Side-chain requirements of an antibody interface with an ArnR1-like domain

The site considered here asks a binder to cover exposed nonpolar groups while accommodating charges of both signs. It lies on an ArnR1-like winged helix-turn-helix domain-containing protein from a Hadesarchaea archaeon, where two adjacent loop tryptophans sit beside helices rich in lysine and glutamate. Covering the rings can favor association, but burying a neighboring charge without a partner carries a cost. All structures and binding effects described here are computed predictions rather than measurements.

Target sequence: MGITEDIQWLKSDEGSLLTIFAIIAKSGPCSLRQIKMSYSKNGDWWPVKLYVKMLEEKKIVEEREGEYSLTEYGKKILETIKATEDLTAL

Starting antibody Fv: VH: EVQLVESGGGLVQPGGSLRLSCAASGFTLDDDAIHWVRQAPGKGLEWVASIYPEFGSISYADSVKGRFTISADTSKNTAYLQMNSLRAEDTAVYYCARLDVDLDTSRGGTVTLSSYWGQGTLVTVSS VL: DIQMTQSPSSLSASVGDRVTITCRASQSVSSILAWYQQKPGKAPKLLIYSAGRLASGVPSRFSGSRSGTDFTLTISSLQPEDFATYYCQQYYTSRWTFGQGTKVEIK

The predicted pose of the binder on its target:
Amino acid sequence: MGITEDIQWLKSDEGSLLTIFAIIAKSGPCSLRQIKMSYSKNGDWWPVKLYVKMLEEKKIVEEREGEYSLTEYGKKILETIKATEDLTAL
Amino acid sequence: EVQLVESGGGLVQPGGSLRLSCAASGFTLDDDAIHWVRQAPGKGLEWVASIYPEFGSISYADSVKGRFTISADTSKNTAYLQMNSLRAEDTAVYYCARLDVDLDTSRGGTVTLSSYWGQGTLVTVSS
Amino acid sequence: DIQMTQSPSSLSASVGDRVTITCRASQSVSSILAWYQQKPGKAPKLLIYSAGRLASGVPSRFSGSRSGTDFTLTISSLQPEDFATYYCQQYYTSRWTFGQGTKVEIK
């Protein structure tokens, strides 16, 4: 729906989506392997691929030749979050 | 196209050992996890073990930890479950399974999940 | 580990009935929950993933929903081919856990 709803969605369920979003925002273009290595401290990788694809489905990230980066919409989300919140965890 | 085929089941005495194989085709094991799930006769599904070959990450159910060893040979695209110190309660059909997440470009990039299970292989642990 | 508590353990219903099966997670699994159908002698078949998304080829009479850690599978109009056992499964962690199963019997 709208950008506010998508930001709330990113923060849902302990912020795992927000964490994946932040990794891509900070490190993109980056591969799924790079995202997995950045996300997991203890080797539980399963949700990372799912979360990346969910972000892609919402057009927040895009994939090109195996690398992920923010879309223009993803960049708008990032700027909105920065304007209203502290993103030090990103 | 994606197929998983289990083999290696059979009858074994308590305390014995068996090695199950899960031959994969249509995908490369080093990309995503393979899971072993078992089902005792007339009972529900019980997860046993998982391996993520890309990173060497392995997990076991408490009921089998220390007795079972999961492994993968990426050159043969095959996962294995080495079962030692078998007990009567290990009697079950053993499935290997995989969940695959993708985008369905025919539907405008919608997330889809596919579930792949082998046919199962029966392990019977009996005196 | 995350425990999945599924109910009822069994039910009997007539063709055309609305059937509801519930599953509760002992902690949050987000929406990363699947429902499976299993017929005797066969491997489980995926019905619902991500709590409410219909798997490919699954009839639209099947639906799923989430409220917090409570998940529901609904069959809006039971058909004879829906005789089976149903399982919920969290796949939020690599340590998968399944509900105990619900056997659906057609009268």

Numbering runs sequentially along each chain. Binder residues are labeled heavy or light, and all others belong to the target. Each variant is built from and compared with the best design so far, called the incumbent.

1. Mutating heavy Tyr52 to Ser, in CDR-H2, gives a predicted gain. The tyrosine lies against both Trp45 and Trp46, whereas serine reaches only Trp45. Heavy Ala33 and heavy His35 now meet Trp46, and the salt bridge to Lys36 passes from heavy Glu54 to heavy Asp31. Removing the bulky ring may let the tryptophans settle closer to the heavy chain. This variant becomes the incumbent.

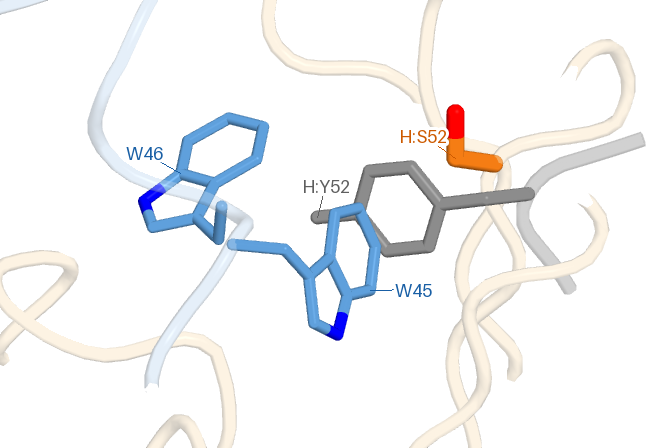
Heavy Tyr52 to Ser beside Trp45 and Trp46, with the old side chain gray, the new one orange and target residues blue. Throughout, dashed lines are the polar contacts of just the one model drawn; the description keeps to bonds found in a majority of the models.

2. With heavy Ser50 to Val, light Ser30 to Phe and light Tyr91 to Trp, predicted binding is essentially unchanged. Light Phe30, in CDR-L1, spreads over Asp13, Glu14 and Ser16 but lacks the serine's hydrogen bond to Asp13. Heavy Val50 only grazes Trp45, and light Trp91 keeps the contact with Leu50 while losing a backbone hydrogen bond with Trp46. The binder repositions, and heavy Ala33 and heavy His35 leave Trp46. Gains and losses may cancel, and the incumbent stays.

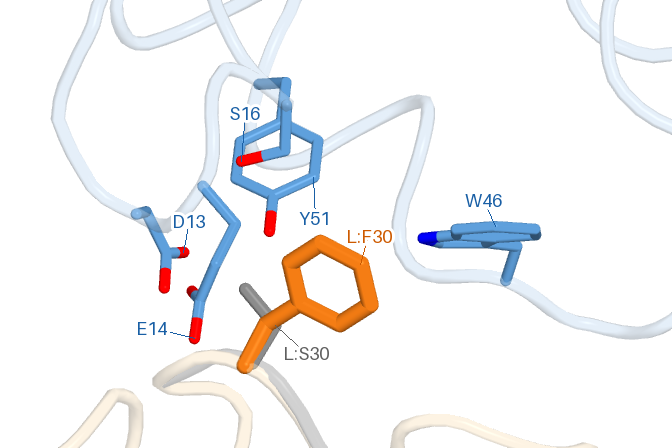
Light Ser30 to Phe near Asp13, Glu14 and Ser16, with the old binder laid onto the new pose.

3. Heavy Ser57 to Thr reduces predicted binding. Either residue rests against Trp45 from CDR-H2, but with threonine, heavy Ser50 and heavy Ser59 lose their hold on that tryptophan, and light Trp96 parts from Trp46. A methyl branch so close to the backbone plausibly disturbs the fit around the rings. Serine is kept.

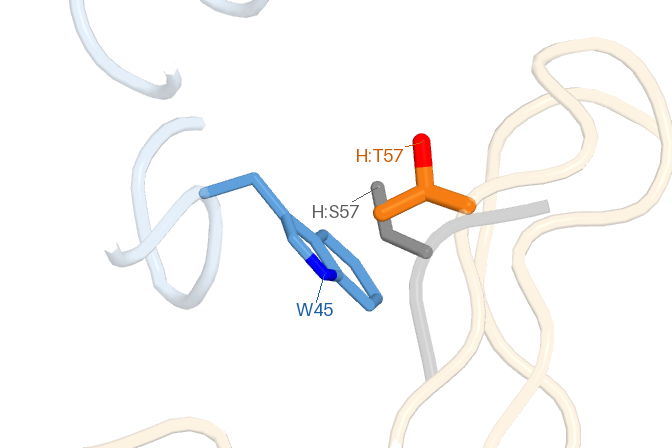
Heavy Ser57 to Thr next to Trp45.

4. Combining heavy Asp31 to Tyr, heavy Ser59 to Asp and heavy Val101 to Arg produces a large predicted loss. No reliable bound arrangement emerges, so only the old contacts can be read. Heavy Asp31 pairs with Lys36, heavy Ser59 hydrogen-bonds to Trp45, and heavy Val101, in CDR-H3, lies against Leu50 and Lys53. Arginine could be both too large and unfavorably charged there, but no single mutation can be blamed. All three are discarded.

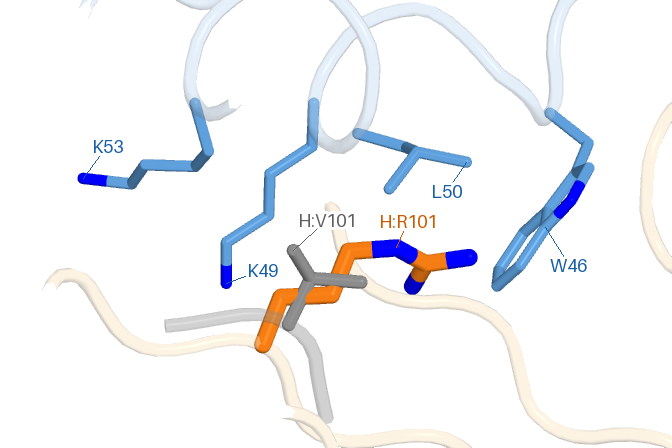
Heavy Val101 to Arg near Lys49, Leu50 and Lys53, with the variant laid onto the earlier design's pose.

5. A predicted gain follows from heavy Leu103 to Ile in CDR-H3. Leucine contacts Glu56 and Glu57, and isoleucine extends this to Lys53. These charged helical residues have nonpolar stems, which the differently branched isomer seems to fit better. The gain comes despite the loss of salt bridges from heavy Asp31 to Lys36 and from heavy Glu54 to Arg33. The mutation is carried forward.

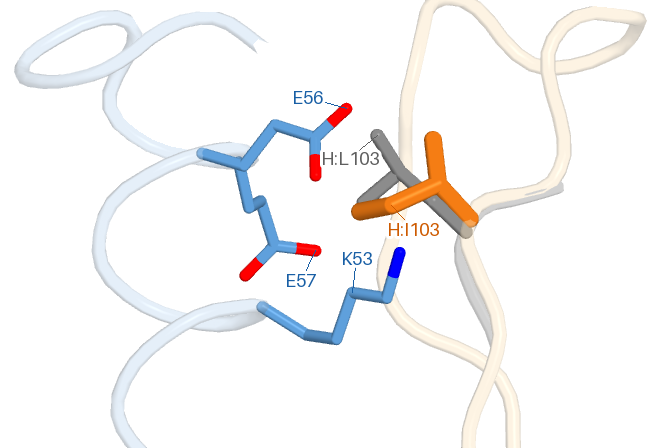
Heavy Leu103 to Ile beside Lys53, Glu56 and Glu57.

6. Predicted binding is sharply reduced by heavy Ala33 to Tyr, heavy Phe55 to Asn and light Tyr91 to His. Heavy Tyr33 still touches both tryptophans, but heavy Asn55 abandons the phenylalanine's contacts with Lys36, Met37 and Ser40 for Trp45, and light His91 no longer reaches Leu50. Heavy Ser50 and heavy Ser57 lose Trp45, while heavy Arg98 comes close to the like-charged Lys49. Lost nonpolar contact, crowding and repulsion could each contribute. The incumbent is retained.

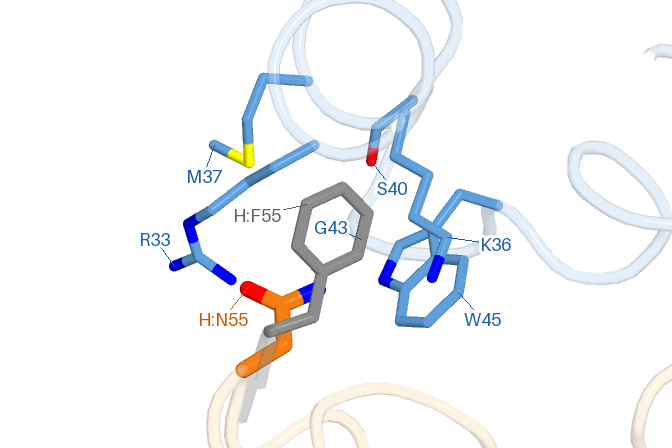
Heavy Phe55 to Asn among Lys36, Met37, Ser40 and Trp45.

7. Heavy Asp32 to Val, heavy Ile51 to Leu and heavy Leu99 to Gly together bring a large predicted loss. The complex cannot be modelled with confidence. In the incumbent, heavy Asp32 forms a salt bridge with Lys49, heavy Leu99 rests against Trp46, and heavy Ile51 only brushes Trp45. Removing a charge partner and a nonpolar support at once is a reasonable explanation, though neither is isolated. None is adopted.

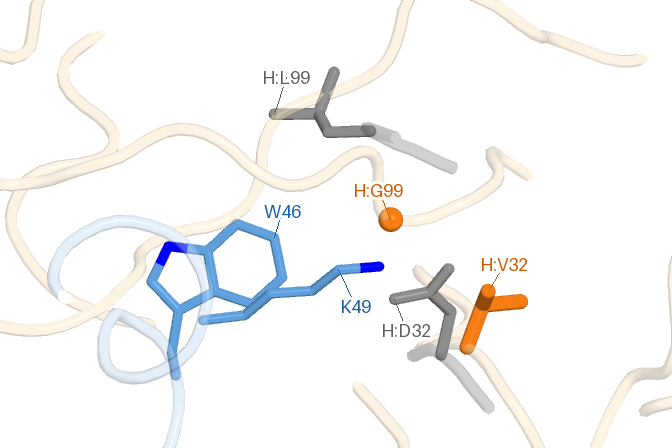
Heavy Asp32 to Val and heavy Leu99 to Gly near Lys49 and Trp46, with the variant laid onto the earlier design's pose.

8. On its own, heavy Glu54 to Ile causes a large predicted loss. The glutamate, in CDR-H2, shares a backbone hydrogen bond with Arg33, whereas isoleucine hardly meets that residue, and neighboring heavy Phe55 loses Met37. A branched hydrocarbon probably suits this polar edge poorly and may alter the loop's shape. Glutamate remains in the incumbent.

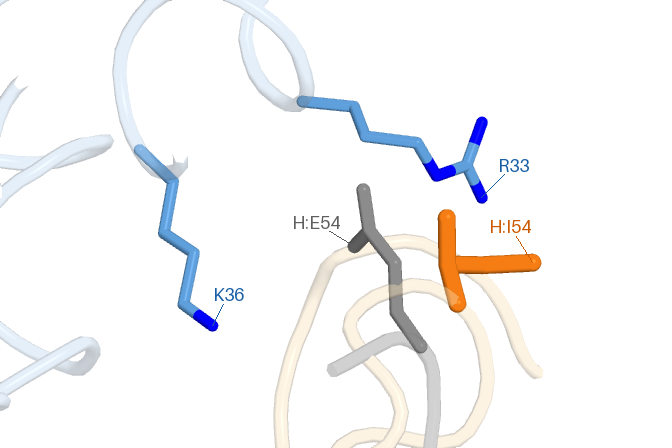
Heavy Glu54 to Ile near Arg33 and Lys36.

9. Heavy Ser57 to Leu leaves predicted binding about the same. Leucine preserves the contact with Trp45, and heavy Phe55 gains one with Arg33. Since leucine is larger than threonine yet tolerated, the loss in variant 3 more likely reflects branching at the beta carbon than size. Serine stays.

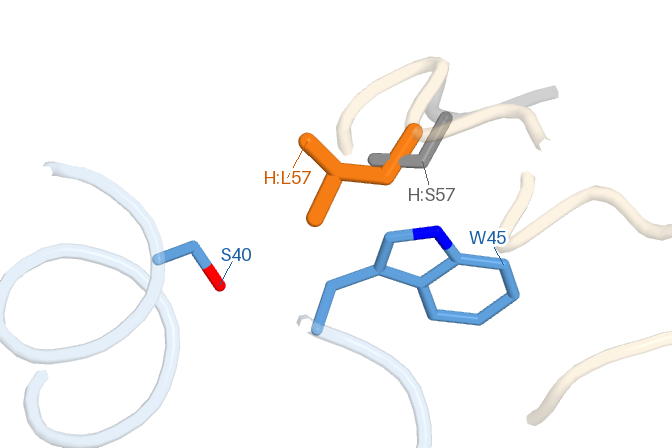
Heavy Ser57 to Leu beside Ser40 and Trp45.

10. For heavy Ile103 to Tyr, the result is a predicted loss. Isoleucine lies across Lys53, Glu56 and Glu57, but tyrosine only skims Lys53. The binder moves, gaining some contacts elsewhere while heavy Ala33 and heavy His35 leave Trp46 and heavy Gly108 loses its backbone hydrogen bond with Lys59. The ring appears too bulky for this patch of helix, and isoleucine is kept.

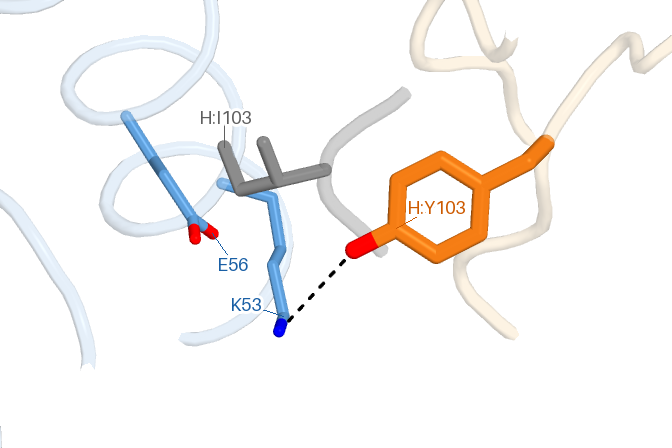
Heavy Ile103 to Tyr near Lys53 and Glu56, with the old binder laid onto the new pose.

11. Predicted binding is improved by light Tyr92 to Arg in CDR-L3. The tyrosine makes only glancing contact with Asp13, Trp46, Pro47 and Tyr51, while arginine forms a salt bridge with Glu14. A positive charge evidently complements this acidic loop better than a loosely placed ring. This variant is the new incumbent.

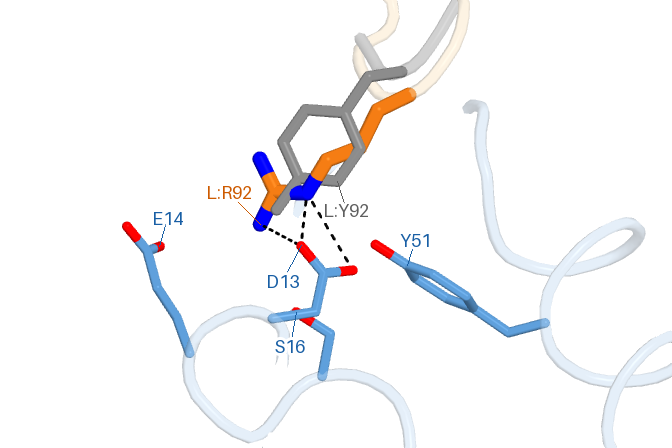
Light Tyr92 to Arg near Asp13, Glu14 and Tyr51.

12. Heavy Pro53 to Thr, heavy Glu54 to His and heavy Gly56 to Asp jointly yield a predicted gain. Heavy His54 keeps the backbone hydrogen bond with Arg33 and adds further hydrogen bonding to it, while heavy residues 53 and 56 have no persistent target contact before or after. Heavy Phe55 exchanges Met37 for Leu32 and Val48 and gains a backbone hydrogen bond with Lys36, although heavy Ala33 leaves Trp46. CDR-H2 may be better seated, but the credit belongs to the set, which is carried forward whole.

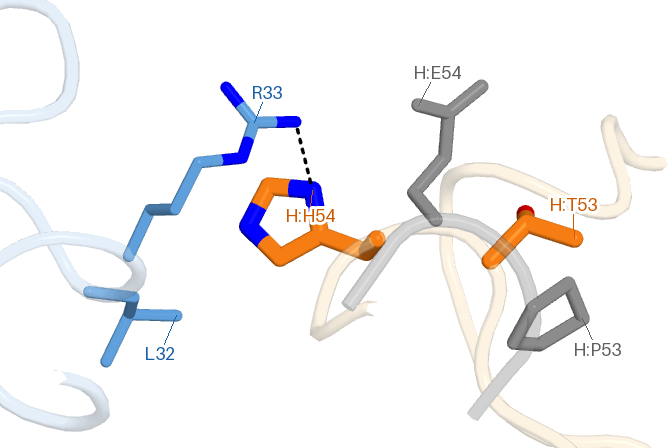
Heavy Glu54 to His and heavy Pro53 to Thr near Leu32 and Arg33.

13. A large predicted loss accompanies heavy Asp32 to Ser, heavy Phe55 to Tyr and heavy Ser57 to Ile. Heavy Tyr55 retains contact with Arg33 and Lys36 but not Leu32 or Val48, perhaps because its hydroxyl is unwelcome there. Heavy Ile57, beta-branched like threonine, still meets Trp45 but lacks the hydrogen bond that serine now makes to Lys36. Heavy Ser32 gives up an already faint contact with Lys49, and heavy His54 loses its backbone bond with Arg33. The causes cannot be separated, and the incumbent stands.

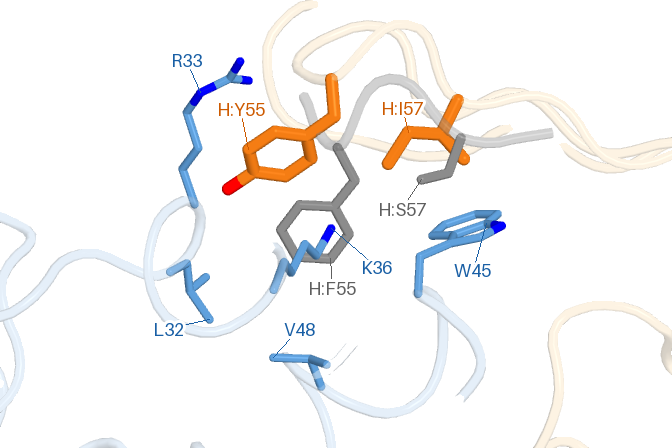
Heavy Phe55 to Tyr and heavy Ser57 to Ile among Leu32, Lys36, Trp45 and Val48.

14. Light Arg92 to Lys makes no appreciable difference to predicted binding. In the current incumbent the arginine pairs with Asp13 rather than Glu14, whereas lysine merely brushes Asp13, Trp46, Pro47 and Tyr51. A positive charge near the acidic loop may therefore matter more than any particular salt bridge. Arginine is retained.

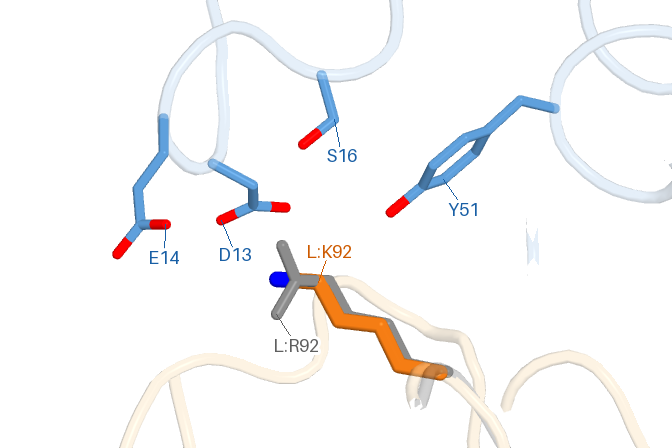
Light Arg92 to Lys near Asp13, Glu14 and Tyr51.

15. After heavy Gly109 to Tyr in CDR-H3, predicted binding holds level. Glycine scarcely reaches Glu57 and Lys59, while tyrosine lies against Glu56 and Lys59. Heavy Ala33 regains Trp46, and at Asp13 a hydrogen bond from light Ser30 replaces the salt bridge from light Arg92. The added contact brings no net benefit, so glycine stays.

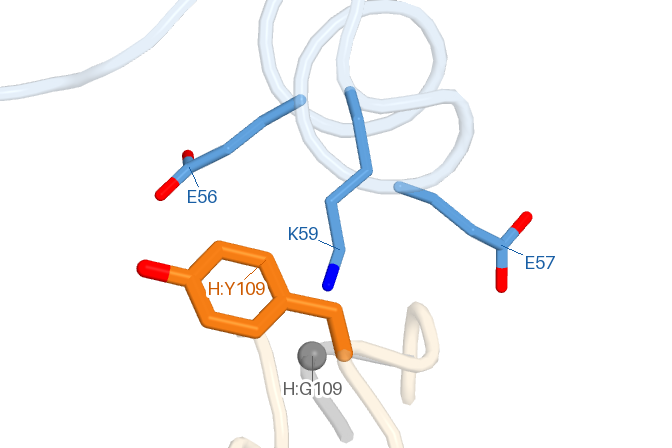
Heavy Gly109 to Tyr beside Glu56, Glu57 and Lys59.

16. Heavy Ser59 to Thr, in CDR-H2, is predicted to be neutral. Both residues hydrogen-bond to Trp45, suggesting that the hydroxyl does the work and that there is room here for an added methyl. The incumbent is unchanged.

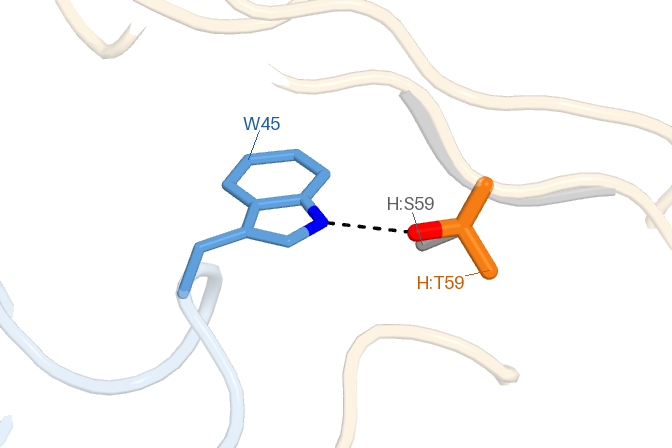
Heavy Ser59 to Thr next to Trp45.

The best design overall is variant 12, which has a confidently modelled interface and a large predicted gain over the start. It carries heavy Tyr52 to Ser, Pro53 to Thr, Glu54 to His, Gly56 to Asp and Leu103 to Ile, together with light Tyr92 to Arg.

Final sequence: VH: EVQLVESGGGLVQPGGSLRLSCAASGFTLDDDAIHWVRQAPGKGLEWVASISTHFDSISYADSVKGRFTISADTSKNTAYLQMNSLRAEDTAVYYCARLDVDIDTSRGGTVTLSSYWGQGTLVTVSS VL: DIQMTQSPSSLSASVGDRVTITCRASQSVSSILAWYQQKPGKAPKLLIYSAGRLASGVPSRFSGSRSGTDFTLTISSLQPEDFATYYCQQYRTSRWTFGQGTKVEIK

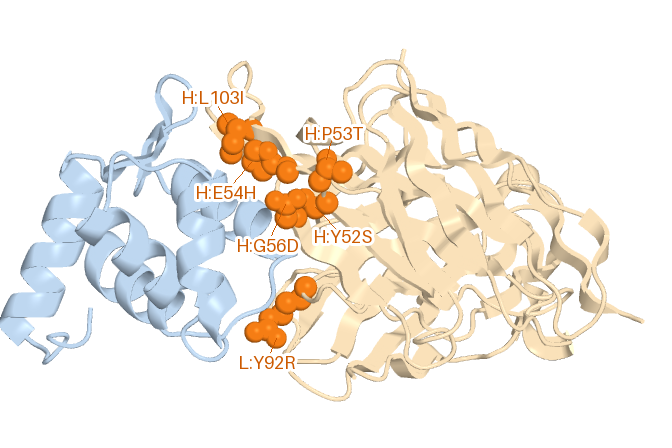
The whole final complex, with the target pale blue, the binder pale orange and side chains that differ from the start as orange spheres.

The predictions favor a close fit around Trp45 and Trp46. Trp45 is met by small residues at heavy 33, 50, 52 and 57 and a hydroxyl at heavy 59, and Trp46 by heavy His35, heavy Leu99 and light residues Tyr91, Ser94 and Trp96. On one flank, they favor a polar, hydrogen-bonding residue at heavy 54 facing Arg33, with heavy Phe55 against Leu32 and Val48, although that phenylalanine is never varied alone. Along the helix from Leu50 to Glu57, the design relies on compact aliphatic residues at heavy 101, 103 and 111, with isoleucine preferred at heavy 103, and on light Arg53 pairing with Glu57. Near Asp13 and Glu14, either arginine or lysine serves at light 92. The predictions disfavor tyrosine at heavy 52 or 103, isoleucine at heavy 54 and beta-branching at heavy 57, and they offer no clear reward for added bulk at heavy 109.